Mutating an antibody Fv against a bacterial Rieske domain-containing protein

The target, a bacterial Rieske domain-containing protein, had this sequence: MHATALCPLNDLCNGTIGSAFLENGRRIAIYHVDGNVYATDDRCTHGDASLADEGSLEGHTVECGLHLGAFDVRTGAATSAPCVHAIKTYPVEVRDGQVWLSAEAAACDAT

The starting binder was this antibody Fv: VH: QVQLVQSGAEVKKPGASVKVSCKASGYTFLNYVINWMRQAPGQGLEWMGWIRVYNGKTTYADKFQGRVTFTLDTSISTAYMELSRLRSDDTAVYYCARSNPFNPPFLYWGQGTLVTVSS VL: DVVMTQSPLSLPVTLGQPASISCRSSQSLVRGRGNRKLHWYLQKPGQSPQLLIYLASNRASGVPDRFSGSGSGTDFTLKISRVEAEDVGVYYCMQSLDGRATFGQGTKLEIK

Here is the predicted structure of the unmutated complex.
Amino acid sequence: MHATALCPLNDLCNGTIGSAFLENGRRIAIYHVDGNVYATDDRCTHGDASLADEGSLEGHTVECGLHLGAFDVRTGAATSAPCVHAIKTYPVEVRDGQVWLSAEAAACDAT
Amino acid sequence: QVQLVQSGAEVKKPGASVKVSCKASGYTFLNYVINWMRQAPGQGLEWMGWIRVYNGKTTYADKFQGRVTFTLDTSISTAYMELSRLRSDDTAVYYCARSNPFNPPFLYWGQGTLVTVSS
Amino acid sequence: DVVMTQSPLSLPVTLGQPASISCRSSQSLVRGRGNRKLHWYLQKPGQSPQLLIYLASNRASGVPDRFSGSGSGTDFTLKISRVEAEDVGVYYCMQSLDGRATFGQGTKLEIK
């Protein structure tokens, strides 16, 4: 059983960033890359910037709007200096044309 | 099916205010941004600003700063645009559009609301 | 203030012929690692605008592949490989830098 349906895939155009709230009130960013979806915390670990609101997605790399760092959306790994801290990822999947939060399993806690 | 349904046409006198509504359905209202645009007769599109639904944060285009106010009623999934101190050159069709925020930009638009300002 | 300039402003085209619309910005629309904050809309007569192209070159869902977008920096182009009657309307480019937007003046496409 999936915990939460987040949005239709067609609402999240290829190469764009969406957002949703988890049940605990935490905001996540959702990325569409060539038919696959990924999710991270919305707040950049390097600064107080929103990835969904201010980020730029190119391939699997999201850059913070303040140009403070970049992350691989598949793993949460920091991919450019000066950012050294990973961002937490969330398991999401596409099923029946919908984006689902399949489990809020703890990845490496970035706080 | 995402829909943005706007309130009906308005006729106003100079100096009055107008409040246009934009009722959203078919998606989680909280997760998106509502933008407002207008288009004077025979003219191009003009961006007025946006409101982020989950926190009410607004950004207004400089031209409208001080005259426009965006508000929300999240209990009925509705956004509002109020324009004050109306002038005849505020006669236009006003549109709402959903974005996330500009990724993707303005995929879904309301049907438009004609506001006519005349003496 | 980002100024967006379209050309031509009026574009009469014979059915089945190609069409090309230019959009120029007063500053680079590129952010990050090449993300191009430029979008195209079509407003058909009597209708609300509809998204055609986002992030310079991506077609929105349901947009025919005869529409293509290209460009980077300050110069962007929308092309229609073979104009059809349903393509009549006004085309707008729009920049979306830094949480703000500006439309070009519009290009009216008509069948001659």
């Amino acid at each position: 059983m999936h915990a939460t349906a987040l949005c239709p895939l067609n609402d999240l155009c290829n190469g764009t960033i969406g957002s949703a709230f988890l049940e605990n009130g935490r905001r996540i960013a959702i990325y569409h890359v060539d038919g696959n979806v990924y999710a991270t915390d919305d707040r950049c670990t390097h600064g107080d910037a929103s990835l969904a609101d201010e980020g730029s997605l190119e391939g699997h790399t999201v850059e913070c709007g303040l140009h403070l760092g970049a992350f691989d959306v598949r793993t949460g790994a920091a991919t450019s200096a000066p950012c050294v801290h990973a961002i937490k990822t969330y398991p999401v999947e596409v099923r029946d044309g919908q984006v689902w939060l399949s489990a809020e399993a703890a990845a490496c806690d970035a706080t | 099916q995402v829909q943005l349904v706007q309130s009906g046409a308005e006729v106003k006198k100079p100096g009055a205010s107008v409040k246009v509504s934009c009722k959203a359905s078919g998606y989680t209202f909280l997760n998106y941004v509502i933008n407002w645009m207008r288009q004077a007769p025979g003219q191009g599109l003009e961006w007025m600003g946006w409101i982020r639904v989950y926190n009410g944060k607004t950004t207004y285009a400089d031209k409208f700063q001080g005259r426009v106010t965006f508000t929300l009623d999240t209990s009925i999934s509705t956004a509002y645009m109020e324009l004050s101190r109306l002038r005849s050159d505020d006669t236009a069709v006003y549109y709402c559009a959903r974005s996330n925020p500009f990724n993707p930009p303005f995929l879904y638009w309301g049907q438009g609301t004609l506001v006519t300002v005349s003496s | 203030d980002v100024v967006m300039t379209q050309s031509p402003l009026s574009l009469p085209v014979t059915l089945g012929q190609p069409a090309s619309i230019s959009c120029r910005s007063s500053q680079s629309l590129v952010r990050g690692r090449g993300n191009r904050k430029l979008h195209w809309y079509l407003q058909k007569p009597g209708q609300s605008p509809q998204l055609l192209i986002y992030l310079a070159s991506n077609r929105a869902s349901g947009v025919p592949d005869r529409f293509s977008g290209s460009g980077s920096g300050t110069d962007f182009t929308l092309k229609i490989s073979r104009v059809e009657a349903e393509d009549v309307g006004v085309y707008y480019c729009m920049q979306s830098l830094d949480g703000r937007a500006t439309f070009g003046q519009g290009t009216k496409l008509e069948i001659k």

Antibody residues are marked HC (heavy chain) or LC (light chain) and numbered sequentially along each chain, not by an antibody scheme. None of these binders was made or tested; their structures and binding effects are all predictions.

The site mixed acidic side chains with nonpolar patches and exposed backbone. HC R52 and HC R98 formed salt bridges with target D53 and D11, respectively, while HC L30 and HC Y54 rested against target F21. LC Y54 and LC N35 hydrogen-bonded to the target backbone at N14 and L57. Each variant was built from and compared with the template, the best design so far.

The first variant was HC R52W in CDR-H2. The arginine paired with target D53 but also lay near the positive target R27. The result was a large predicted loss, and the complex could not be modelled reliably. Losing the salt bridge and adding a bulky ring probably outweighed any relief from charge repulsion.

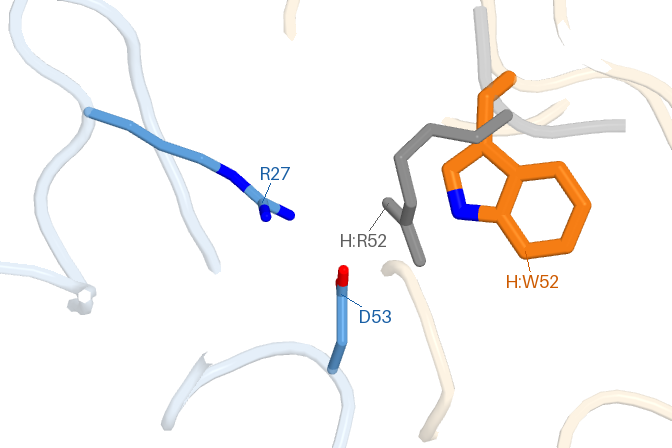
HC R52W, with the old side chain in gray, the new one in orange and target R27 and D53 in blue. Each close-up shows one of several predicted models, with close polar atoms joined by dashes; only those that persist from model to model count as bonds in the text.

HC Y54E replaced a tyrosine in the same loop that lay against target F21 and R27. This variant was predicted to bind more weakly. Its placement was uncertain, but glutamate presumably could not cover F21 as an aromatic ring did, whatever its attraction to R27.

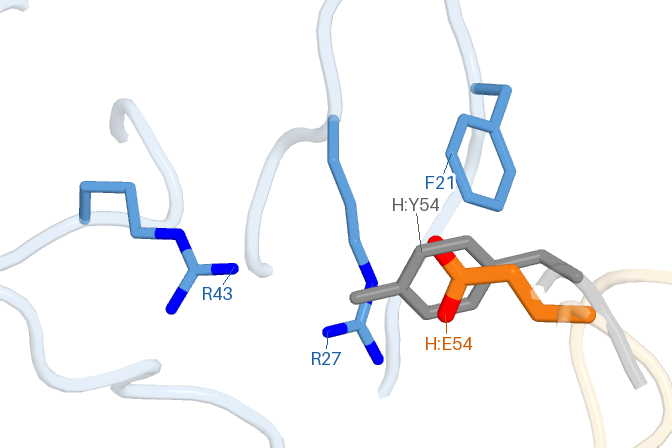
HC Y54E with target F21, R27 and R43.

HC Y54I changed that tyrosine again, together with LC N35D in CDR-L1, where the asparagine touched target S56 and hydrogen-bonded to the L57 backbone. Predicted binding was greatly reduced, with no dependable structure to inspect. Isoleucine lacks a flat ring and aspartate lacks the amide's hydrogen-bond donor, so either could have been responsible.

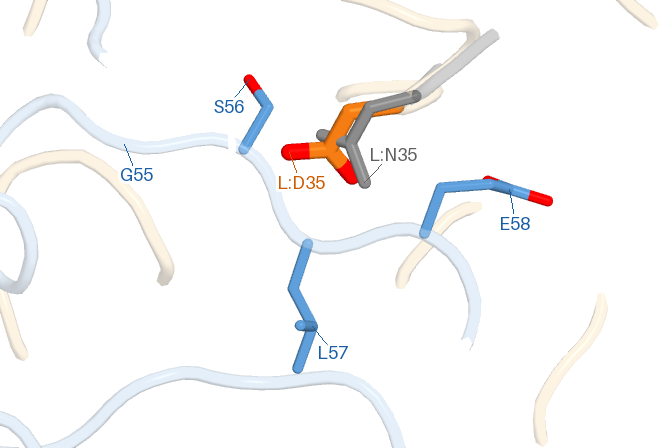
LC N35D with target G55, S56, L57 and E58.

In CDR-H3, HC N100P replaced an asparagine that brushed target I17, G18 and S19. The predicted effect was negative. Proline kept only a faint contact with I17, and it may have distorted the loop or removed useful hydrogen-bond donors.

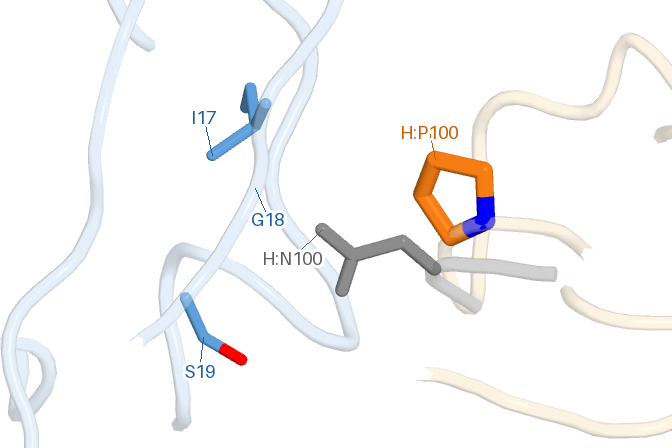
HC N100P with target I17, G18 and S19.

HC R52L, at the arginine paired with target D53, came with LC G32H, at a CDR-L1 glycine that grazed target E63 and H67. The pair was predicted to weaken binding. No trustworthy binding mode emerged. As with tryptophan, the missing salt bridge was a plausible cause, though the histidine could have contributed.

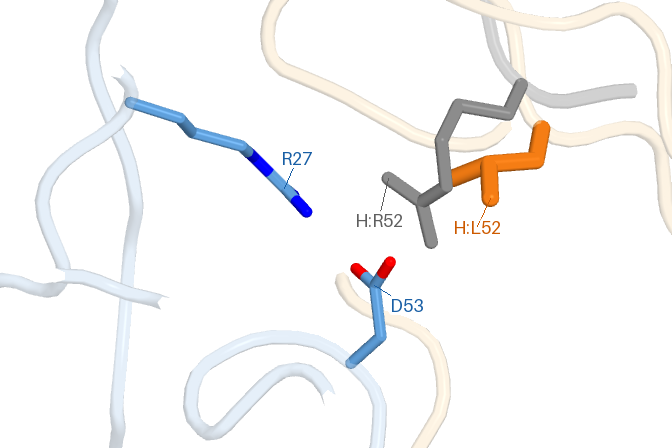
HC R52L with target R27 and D53.

HC F102P changed a CDR-H3 phenylalanine that had no consistent contact with the target. Predicted binding improved, and this variant replaced the starting design as the template. The proline sat against target A52 and D53, while HC L107 and HC Y108 gained packing with target D11. Its rigid ring may have settled the whole loop closer to the surface.

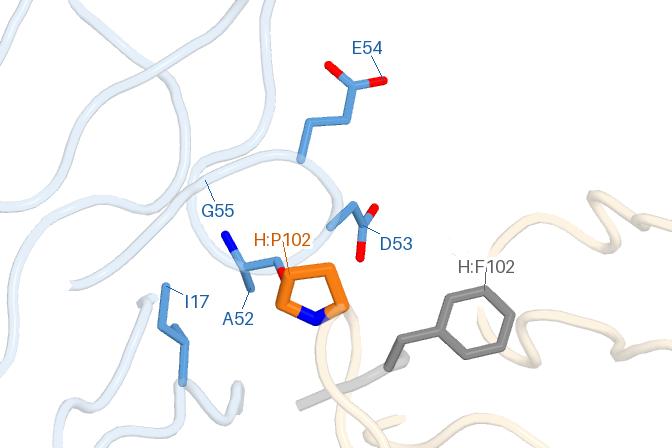
HC F102P with target I17, A52, D53, E54 and G55.

LC R33N shortened a CDR-L1 side chain that leaned on target E58. The variant was predicted to bind more tightly and became the template. The asparagine only skimmed E58, so the contacts did not explain why giving up a positive charge beside an acid helped.

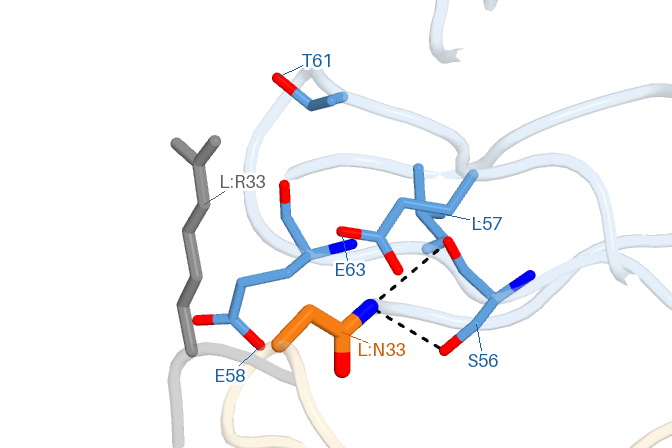
LC R33N with target S56, L57, E58, T61 and E63.

HC P101S and HC P105L replaced two CDR-H3 prolines, which touched target A52 and C13, respectively. Together they gave a predicted gain, and both were carried forward. The serine made light contact with target I17 and A52, and the leucine lay against C13. A better nonpolar fit or a freer backbone could have helped, but this variant could not separate the mutations.

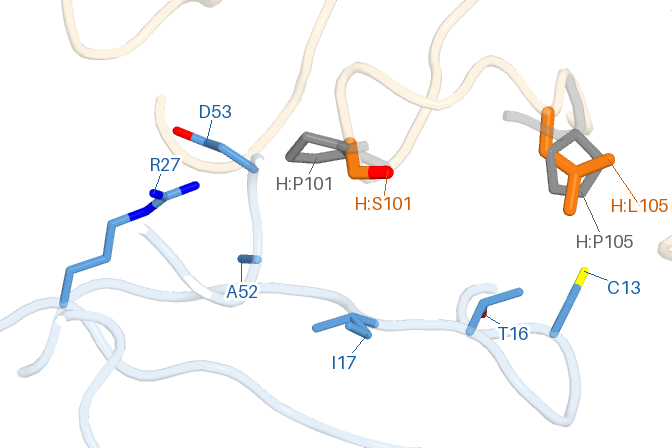
HC P101S and HC P105L with target C13, T16, I17, R27, A52 and D53.

HC Y32F removed the hydroxyl from a CDR-H1 tyrosine that just reached target C7 and D11. The predicted effect was strongly negative. Phenylalanine held no lasting contact with the target. The hydroxyl may have supported the polar surroundings of D11, though such faint contacts hardly accounted for the size of the effect.

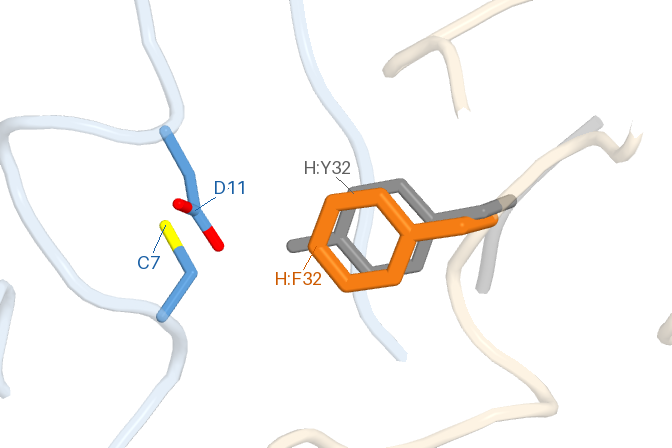
HC Y32F with target C7 and D11.

HC L30I altered the CDR-H1 leucine on target F21, while HC L105P returned the leucine on target C13 to proline. Predicted binding was reduced. The isoleucine still covered F21, but the proline only grazed target C13 and T16. HC L107 lost its packing with C13, HC R52 its packing with target D53, and HC Y54 a hydrogen bond to target R27. A new hydrogen bond from LC N33 to the target S56 backbone apparently did not compensate.

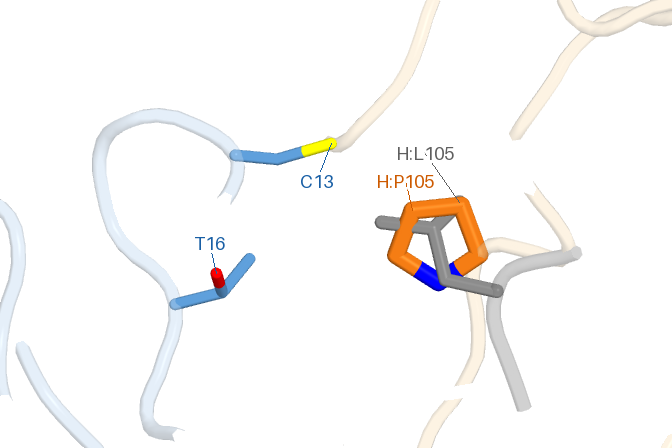
HC L105P with target C13 and T16.

HC R98N replaced the CDR-H3 arginine paired with target D11, and LC S61H replaced a CDR-L2 serine at the edge of target N10. This variant was predicted to bind much more weakly. The histidine settled against N10 and HC Y32 against D11, but the asparagine made no stable target contact, HC L107 left target C13, and HC R52 came near target R27. The lost salt bridge was the likeliest cause, although it was not tested alone.

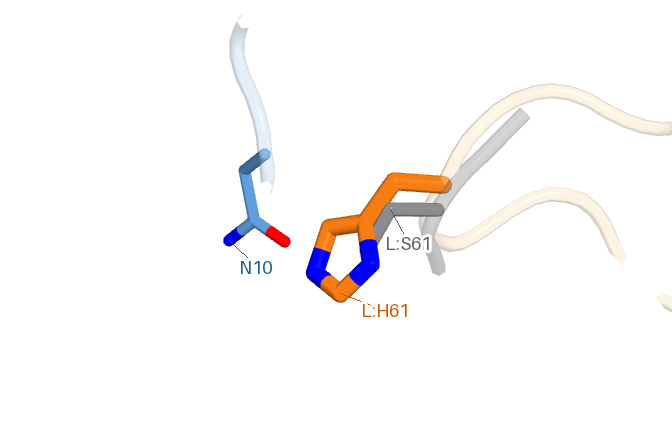
LC S61H with target N10.

HC L105P was then made by itself, again replacing the leucine on target C13. It produced a predicted loss. The proline only brushed target C13 and T16, HC L107 again lost its packing with C13, and HC R52 approached the like charge of target R27. With HC S101 present, leucine was therefore the favored residue, probably because it helped this stretch of the loop cover C13.

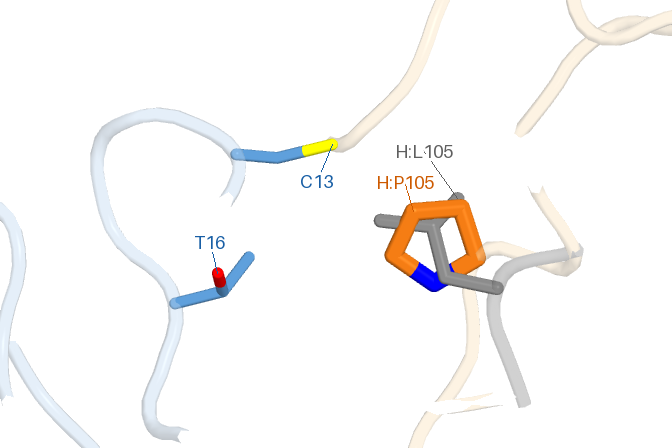
HC L105P beside target C13 and T16.

LC L55W enlarged a CDR-L2 leucine that rested on target G15. The mutation was predicted to weaken binding. Yet tryptophan covered target G15 and T16 and hydrogen-bonded to the N14 backbone, and LC K37 gained a salt bridge to target E58. HC R52 also moved near target R27, a possible cost, but the added contacts offered no clear explanation.

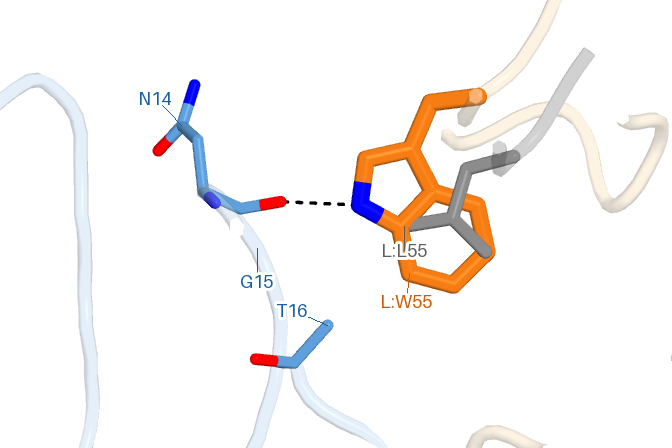
LC L55W with target N14, G15 and T16.

LC G34N changed a CDR-L1 glycine in slight contact with target E58, alongside LC S96T at a CDR-L3 serine with no regular target contact. The predicted effect was positive, and both mutations entered the template. LC N34 and its neighbor LC N33 each gained a backbone hydrogen bond with E58, while the threonine stayed off the target. That pointed toward LC G34N, without excluding an indirect role for LC S96T.

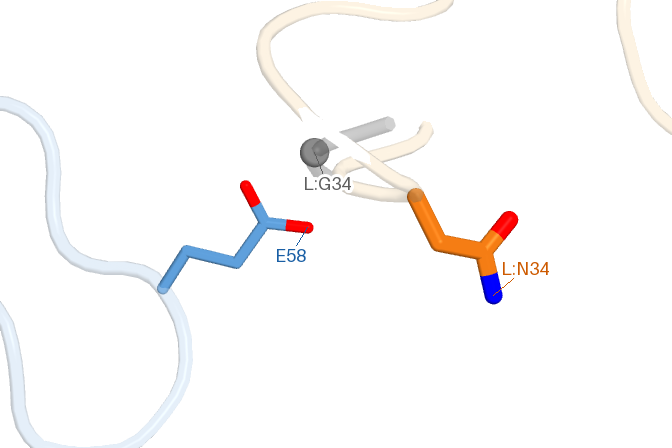
LC G34N with target E58, the old binder overlaid on the new pose.

This variant was the best overall, carrying HC P101S, HC F102P, HC P105L, LC R33N, LC G34N and LC S96T. It was predicted to bind much more tightly than the starting design, with a confidently modelled interface. In that model HC S101 lay against target D53, HC P102 lay against target I17, and HC N100 hydrogen-bonded to the target D11 backbone.

Its sequence was: VH: QVQLVQSGAEVKKPGASVKVSCKASGYTFLNYVINWMRQAPGQGLEWMGWIRVYNGKTTYADKFQGRVTFTLDTSISTAYMELSRLRSDDTAVYYCARSNSPNPLFLYWGQGTLVTVSS VL: DVVMTQSPLSLPVTLGQPASISCRSSQSLVRGNNNRKLHWYLQKPGQSPQLLIYLASNRASGVPDRFSGSGSGTDFTLKISRVEAEDVGVYYCMQTLDGRATFGQGTKLEIK

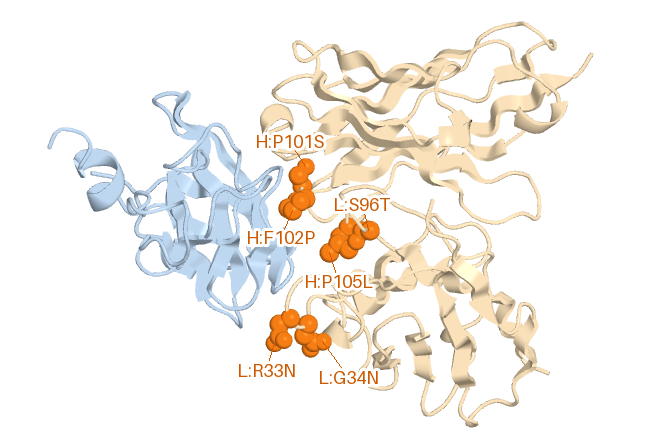
The whole final complex, with the target in pale blue, the binder in pale orange and side chains that differ from the start as orange spheres.

Against this target, the predictions favored an arginine for each of two aspartates: HC R52 for target D53, and HC R98 for target D11, with HC Y108 and HC N100 adding hydrogen bonds there. They favored aromatic HC Y54 beside nonpolar HC L30 over target F21, and a CDR-H3 with proline at HC 102 and leucine at HC 105, the latter covering target C13 with HC L107. On the light chain, the preferred design used neutral asparagines at LC 33 to 35 along target L57 and E58, and LC Y54 against target C13 and N14.

The predictions disfavored variants that removed either of those heavy-chain arginines, the HC Y54 ring or the HC Y32 hydroxyl, as well as proline at HC 100 or HC 105 and tryptophan at LC 55. Proline suited only particular loop positions, and extra contacts alone did not guarantee a predicted gain.